Student: Which surface of this Pseudomonadota restriction endonuclease does the binder cover?
The target is: MPKKNTNARYRTEAFERQNGRCIYCDAQMWLGGALAQRAFGEAHGIRPRAARAFKATAEHLVPRQNGGRTDRDNIAAACRLCNMRRHRRKWQLTPEQFRAHVQRRLAAGRWR
The starting 70-residue minibinder is: MSKLLKKYNFTPEQEAVVYDLLDFLENSDGDIGEGSYYKNLPPEEREIMKLISDDDFDDLTSIYIASLNQ

This is the structural model for those sequences.
């Protein structure tokens, strides 16, 4: 039997609400499996492994470790790269602070 | 890529850990917080990754992704 993932459902809702663009870097993202990954890569001129960075993820705006719940109000869509980088940080940035950081790095050509 | 890592004076074994973890991170799904990268790392590997600054990590992952395109 297939198993539902609440993260995936809310991520997909956020993805649609955001017109398929990352809440932090504004890059076009993709959803789905290996076929979608290859299609995204072909459309953007990158290899499938590199396209993984642009897969949409369930972004907890308030991380679980800080009391954030998995619900629609706390889940946005962020690309894997932004999601990974934000939550790897030693000191959590708010979504707004992290977006500002990402946008500064993009403007300098230093994000991707 | 190796230029960013030179200031950390990693052994070849430690550099291999960094590269393997970059590949793992690109394959991981979802939230890094709970049940994620940091929580599932062996302690030795976690310590290596703690040494790398946030800015260097961001730059390393950019270089790594670019290398996947050759």
């Amino acid at each position: 039997m297939p198993k539902k993932n609440t993260n995936a459902r809310y991520r997909t809702e956020a993805f649609e609400r955001q017109n398929g663009r990352c809440i932090y870097c504004d890059a076009q993202m993709w959803l789905g499996g290996a076929l979608a990954q290859r299609a995204f890569g072909e459309a953007h001129g990158i290899r499938p492994r590199a396209a993984r960075a642009f897969k949409a993820t369930a972004e907890h705006l308030v991380p679980r470790q800080n009391g954030g719940r998995t619900d629609r109000d706390n889940i946005a869509a962020a690309c894997r790269l932004c999601n990974m980088r934000r939550h790897r940080r030693k000191w959590q940035l708010t979504p707004e602070q992290f977006r500002a950081h990402v946008q500064r790095r993009l403007a300098a050509g230093r994000w991707r | 890529m190796s230029k960013l890592l030179k200031k950390y004076n990693f052994t070849p074994e430690q550099e291999a850990v960094v590269y393997d973890l970059l590949d793992f991170l690109e394959n991981s799904d979802g939230d890094i917080g709970e049940g994620s990268y940091y929580k599932n790392l062996p302690p030795e590997e976690r310590e290596i990754m703690k040494l790398i600054s946030d800015d260097d990590f961001d730059d390393l992952t950019s270089i790594y992704i670019a290398s996947l395109n050759q």

Tutor: A largely helical, arginine-rich face, including target R49, R80, R85, R88 and R105, with nonpolar footholds at A50, L81 and M84. Every structure and outcome here is computed, not measured.

Student: How does the substitution I32L, in a binder loop, affect the bound state?

Tutor: Its predicted stability is unaltered. Leucine rests against target R80, where isoleucine meets M84, apparently an even trade. The baseline, our best design so far, stays.

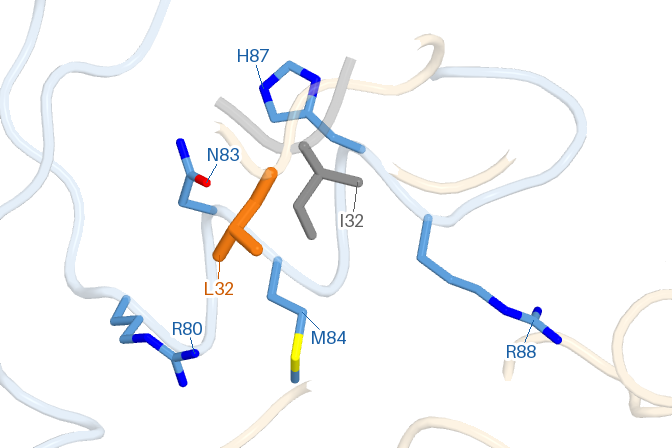
I32L near target R80 and M84, with the old side chain gray, the new one orange and target residues blue. Here and below, any dashes link polar atoms that lie close in one sampled model; only those that persist from model to model count as bonds in the text.

Student: Should I expect better or worse binding from E26Q with L68F?

Tutor: About the same is predicted. Binder position 26 trades a backbone hydrogen bond with target R80 for a bond to R49's backbone. Phenylalanine, like leucine, lies against target R49 and A50. Neither is kept.

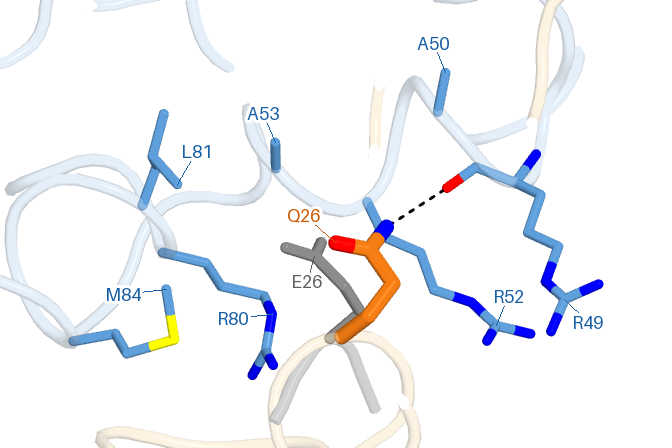
E26Q near target R49, R52 and R80.

Student: Is I32P tolerated without loss of affinity?

Tutor: Yes, and predicted affinity even improves. Proline keeps target M84 and adds N83, while binder Y37 and Y38 gain hydrogen bonds to target R80 and the M84 backbone. Its ring may fix the loop in a helpful shape. This mutant becomes the baseline.

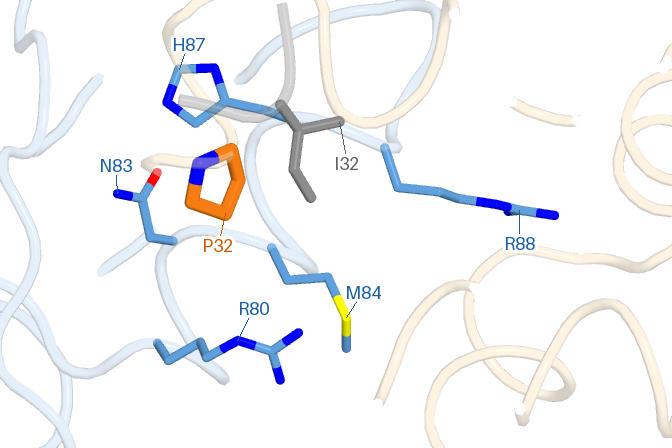
I32P beside target N83 and M84.

Student: Would D58E with N69D, in the binder's last helix, be a gain or a loss?

Tutor: A predicted loss. The longer glutamate reaches target H101, R89 and R105 but gives up the R85 salt bridge. Binder D69 still bonds to target R47 but leaves I46 and A50. Either could be responsible.

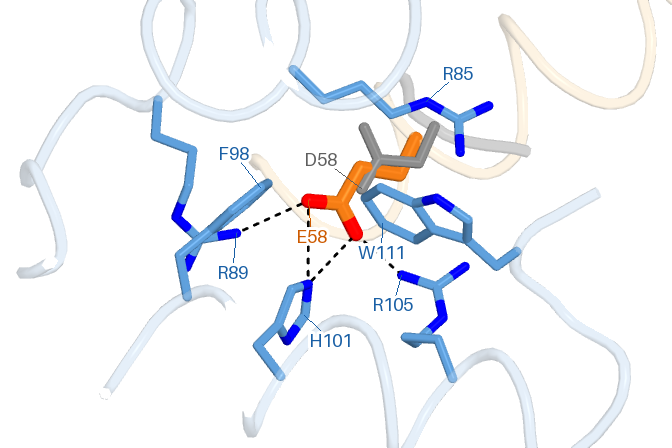
D58E among target R85, R89, H101 and R105.

Student: Would I52V with I65Y be a step backward?

Tutor: Yes, modelled binding worsens. Valine keeps the backbone bond to target R88 and adds K90. Tyrosine shifts from target A50 to A53 and L81, perhaps too bulky for isoleucine's place, though neither substitution is isolated.

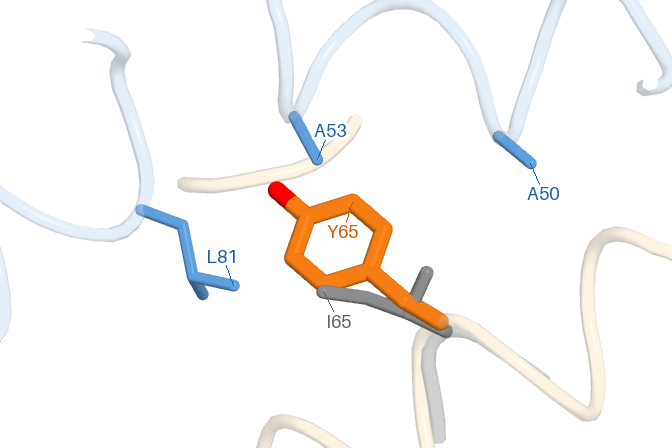
I65Y near target A50, A53 and L81.

Student: What do M49L and L68A together do to the bound state?

Tutor: They greatly destabilise it in the prediction. Leucine keeps the backbone bond to target R88 but loses methionine's snug contact with it. Alanine still meets target R49, with less surface. Thinner nonpolar contact may explain the drop.

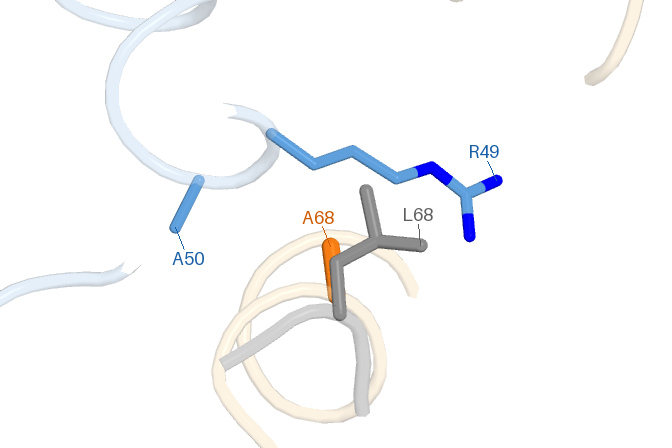
L68A beside target R49 and A50.

Student: Would a G35P mutant bind better or worse?

Tutor: Neither, by prediction. The loop glycine has no lasting contact; proline reaches target R64, but binder D31 loses its bond to target A58's backbone. The baseline stands.

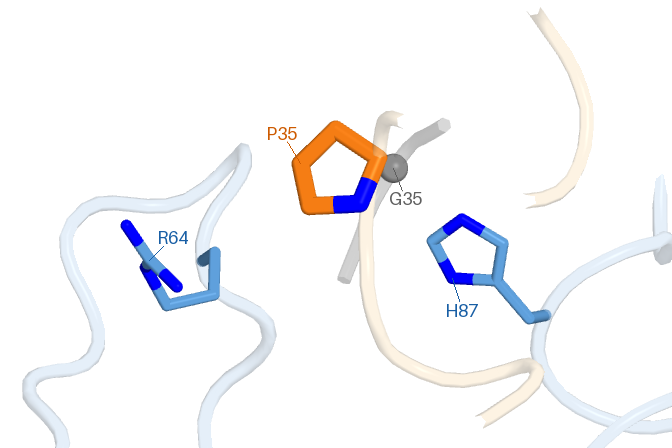
G35P near target R64 and H87.

Student: Are Y38F and I65N tolerated together?

Tutor: No, predicted affinity is lost. Phenylalanine still leans on target R88 but lacks the hydroxyl that bonds to M84's backbone. Polar asparagine only grazes the nonpolar patch around target A50, where isoleucine sits. Both plausibly cost something.

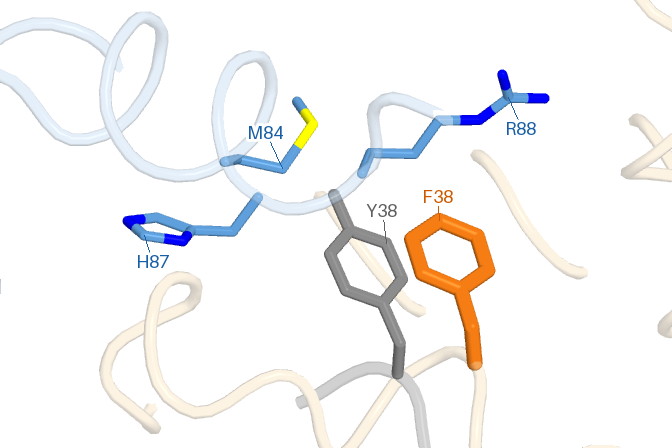
Y38F near target M84, H87 and R88.

Student: Is N27W, in the binder's second helix, a gain or a loss?

Tutor: A computed loss. Asparagine brushes target R52 and R80, tryptophan only R52. Binder E26 loses its salt bridges to both, so the large ring may disturb its neighbours.

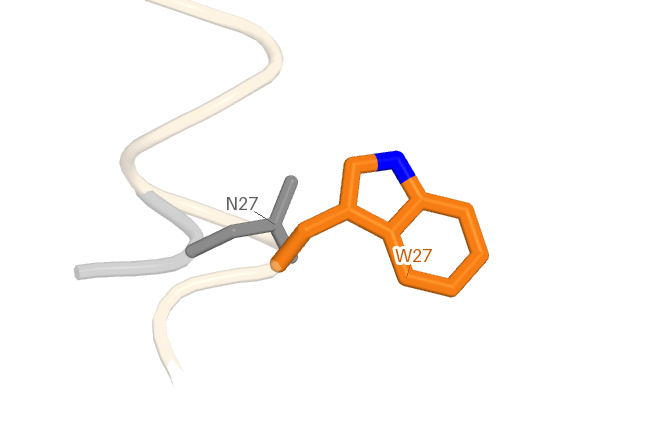
N27W, with no target residue close enough to be drawn.

Student: Does Y37V with D55F set the binder back?

Tutor: Yes, severely, in the prediction. The pair removes the groups that hydrogen-bond to target R80 and form a salt bridge with R105. The mutant cannot be placed reliably, so its contacts are unknown.

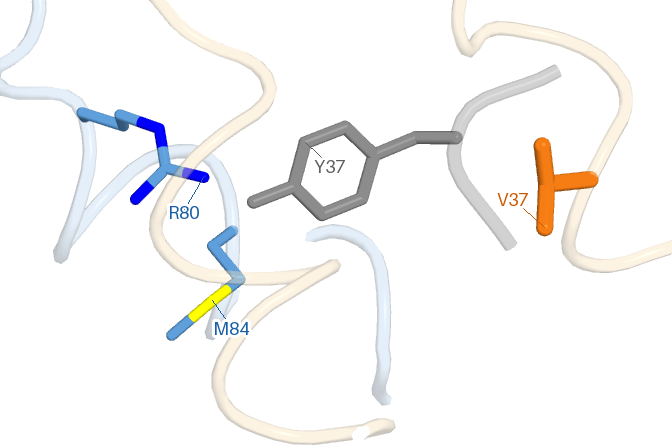
Y37V laid onto the earlier design's pose, near target R80 and M84.

Student: How does D58E alone affect the bound state?

Tutor: It is predicted to destabilise it. Glutamate again exchanges the salt bridge with target R85 for R89 and R105, and binder Y37 and Y38 lose their hydrogen bonds. Aspartate's shorter reach seems to fit better, and this substitution could account for the earlier loss alongside N69D.

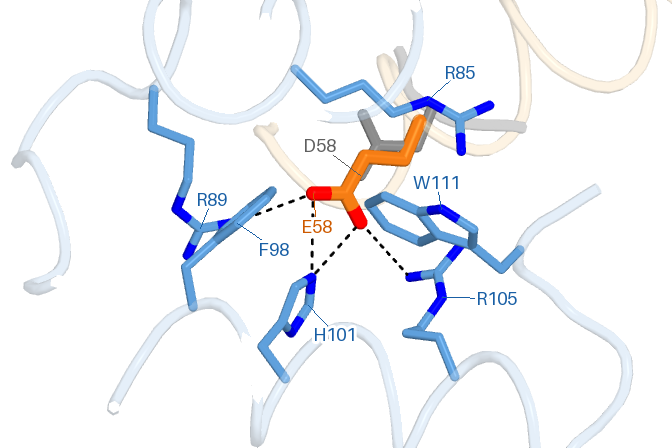
D58E among target R85, R89, R105 and W111.

Student: If I ordered D31Y with D59P, would it bind better or worse?

Tutor: Far worse, as modelled, with no trustworthy placement. In the baseline, binder D31 bonds to target A58's backbone and binder D59 pairs with target R105. Both acids go, and proline may also distort the helix.

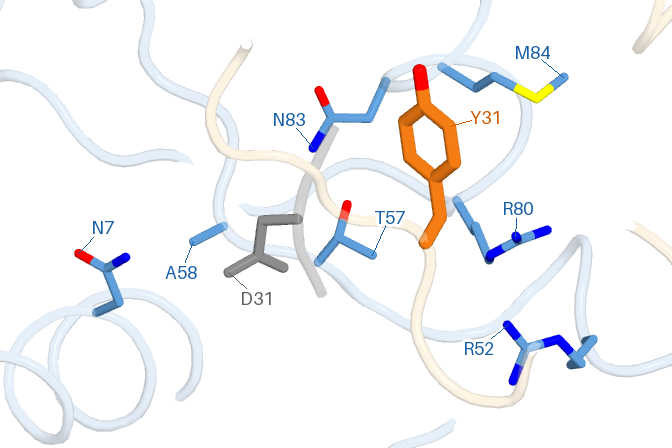
D31Y laid onto the earlier design's pose, near target N7, A58 and N83.

Student: Can the binder take D31P without losing affinity?

Tutor: No, predicted affinity falls. Proline cannot make aspartate's bond to target A58 and only skims N83. Binder P32 loses its N83 contact and both tyrosine bonds go, suggesting that the loop sits differently.

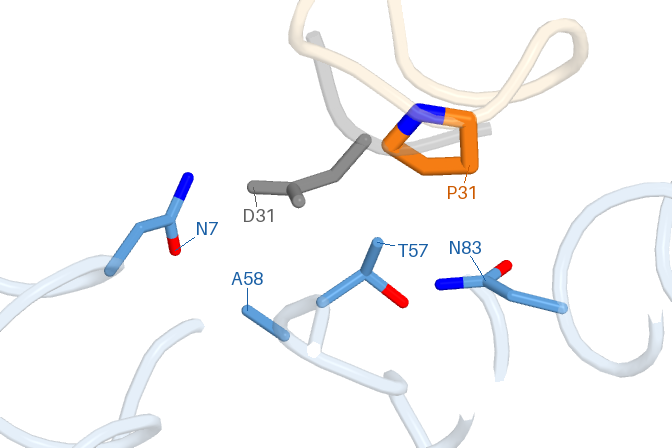
D31P near target A58 and N83.

Student: Would N27R with I52L be a gain or a loss?

Tutor: A predicted gain, and the new baseline. Their own contacts don't explain it: arginine, replacing a marginal contact, approaches the like-charged target R88, and leucine loses the backbone bond to R88. Binder F24 newly engages target R80, L81 and M84, so a rearrangement may help.

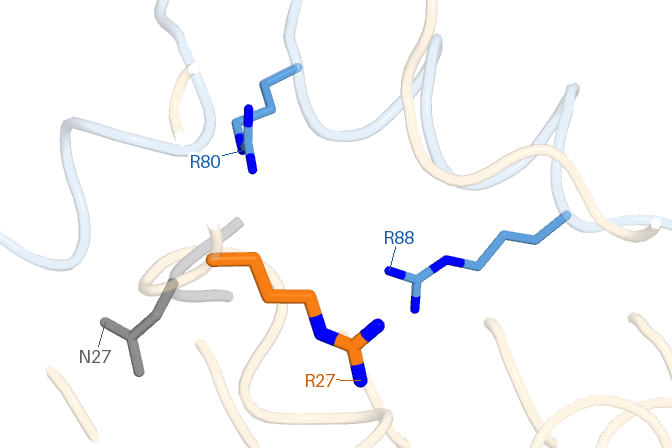
N27R near target R80 and R88.

Student: Is D59Y with T61W a step backward?

Tutor: Yes, predicted binding worsens sharply. Tyrosine forfeits the salt bridges with target R105 and R110. Tryptophan spreads across target L81, M84, R85 and R88 but loses threonine's hydrogen bond to R85. The binder shifts, perhaps pushed by that bulk.

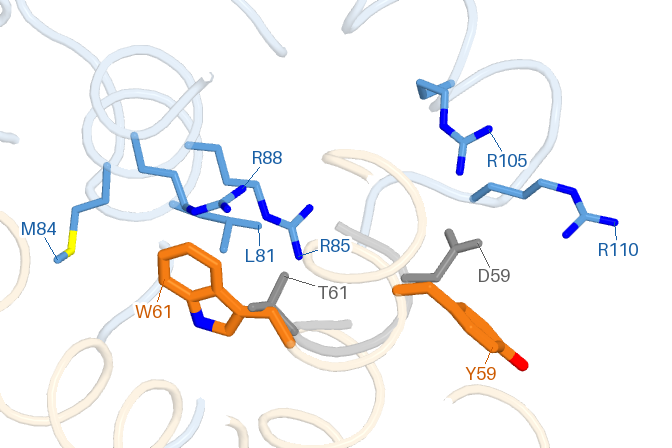
T61W and D59Y near target M84, R85, R105 and R110.

Student: What is the impact of E26N with G35P?

Tutor: The modelled bound state is stabilised, and both are carried forward. Asparagine replaces the salt bridge to target R49 with hydrogen bonds to R49's backbone and R52. The backbones of binder R27 and S28 also engage R52, though F24's new contacts go. Proline merely brushes target Q65. Its earlier neutrality hints that E26N matters more, but that is on a different baseline.

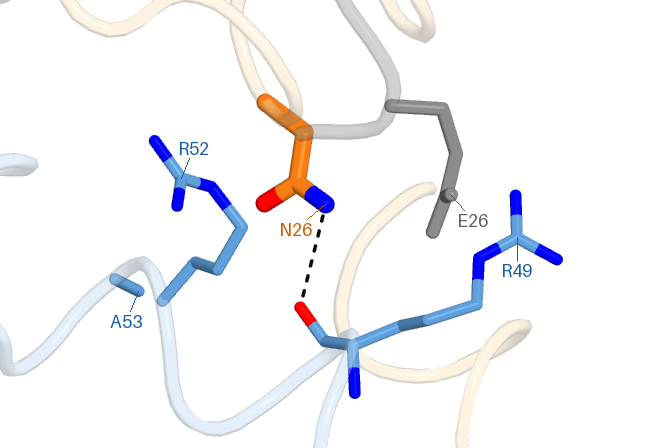
E26N near target R49, R52 and A53, with the old binder laid onto the new pose.

Student: Does P32E with D58E bind better or worse?

Tutor: Worse; predicted binding drops. Binder E32 leaves target N83 and M84 for a backbone bond to N7, and binder E58 again abandons the salt bridge with target R85. Given D58E's earlier showing, P32E's share is unclear.

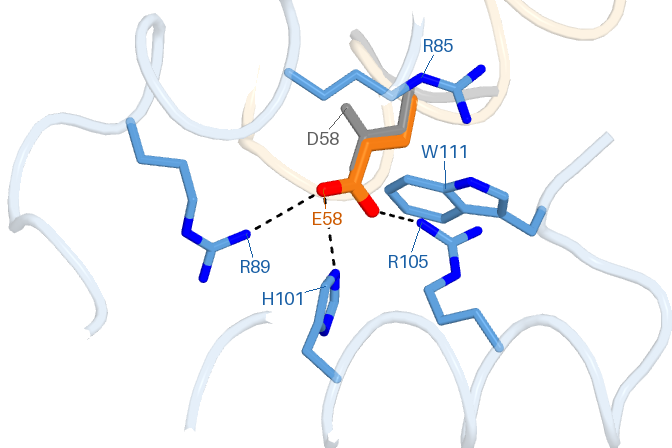
D58E among target R85, R89, H101 and R105.

Student: Is Y38R tolerated?

Tutor: No, computed affinity declines. Tyrosine bonds to target M84's backbone and lies against R88, whereas arginine hardly reaches H87 and R88. Positive charge probably suits this spot poorly.

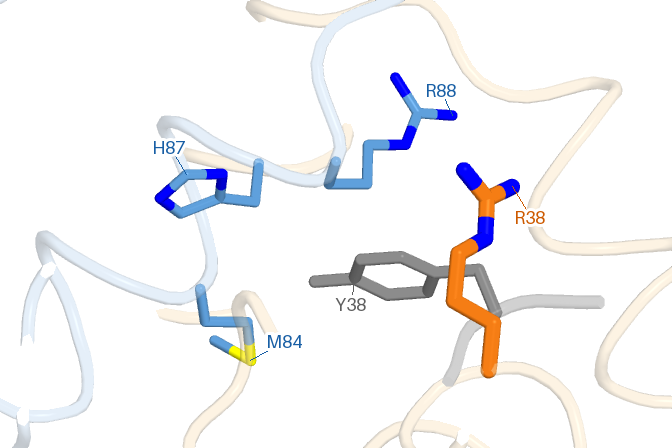
Y38R near target M84, H87 and R88.

Student: Which design is best overall?

Tutor: The one carrying E26N, N27R, I32P, G35P and I52L. It is predicted to bind far better than the start, with a confidently modelled interface.
Its sequence is: MSKLLKKYNFTPEQEAVVYDLLDFLNRSDGDPGEPSYYKNLPPEEREIMKLLSDDDFDDLTSIYIASLNQ

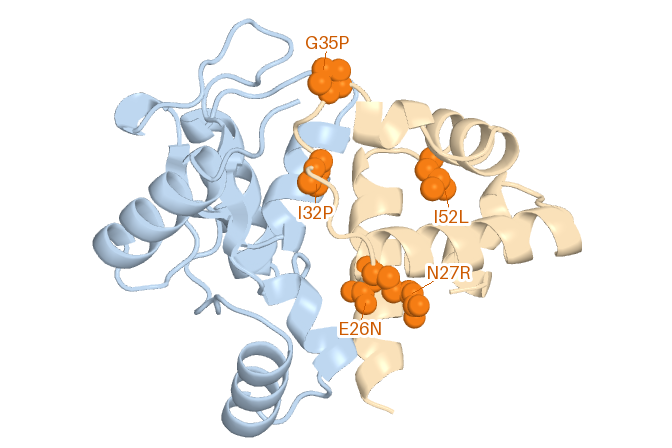
The final complex, with the target pale blue, the binder pale orange and side chains that differ from the start as orange spheres.

Student: So what does this target want from a binder?

Tutor: The predictions favor acids on the binder's last helix: D54 facing target R88, D55 and D59 facing R105 and R110, and the short D58 facing R85. Small hydroxyl side chains at binder 61 and 62 also bond to R85.

They favor nonpolar binder L25, P32, M49, F57, I65 and L68 against target M84, R88, L81 and A50, and tyrosines at binder 37 and 38, bonding to target R80 and M84's backbone. Binder residues 26 to 30 supply hydrogen bonds, many through the backbone, to target R49, R52 and R80.

They disfavor glutamate at binder 58, tryptophan at 27, proline at 31 and arginine at 38. The largest predicted losses come from pairs that remove the acid at 55 or 59, or that trim 49 and 68, though no single substitution there can take the blame.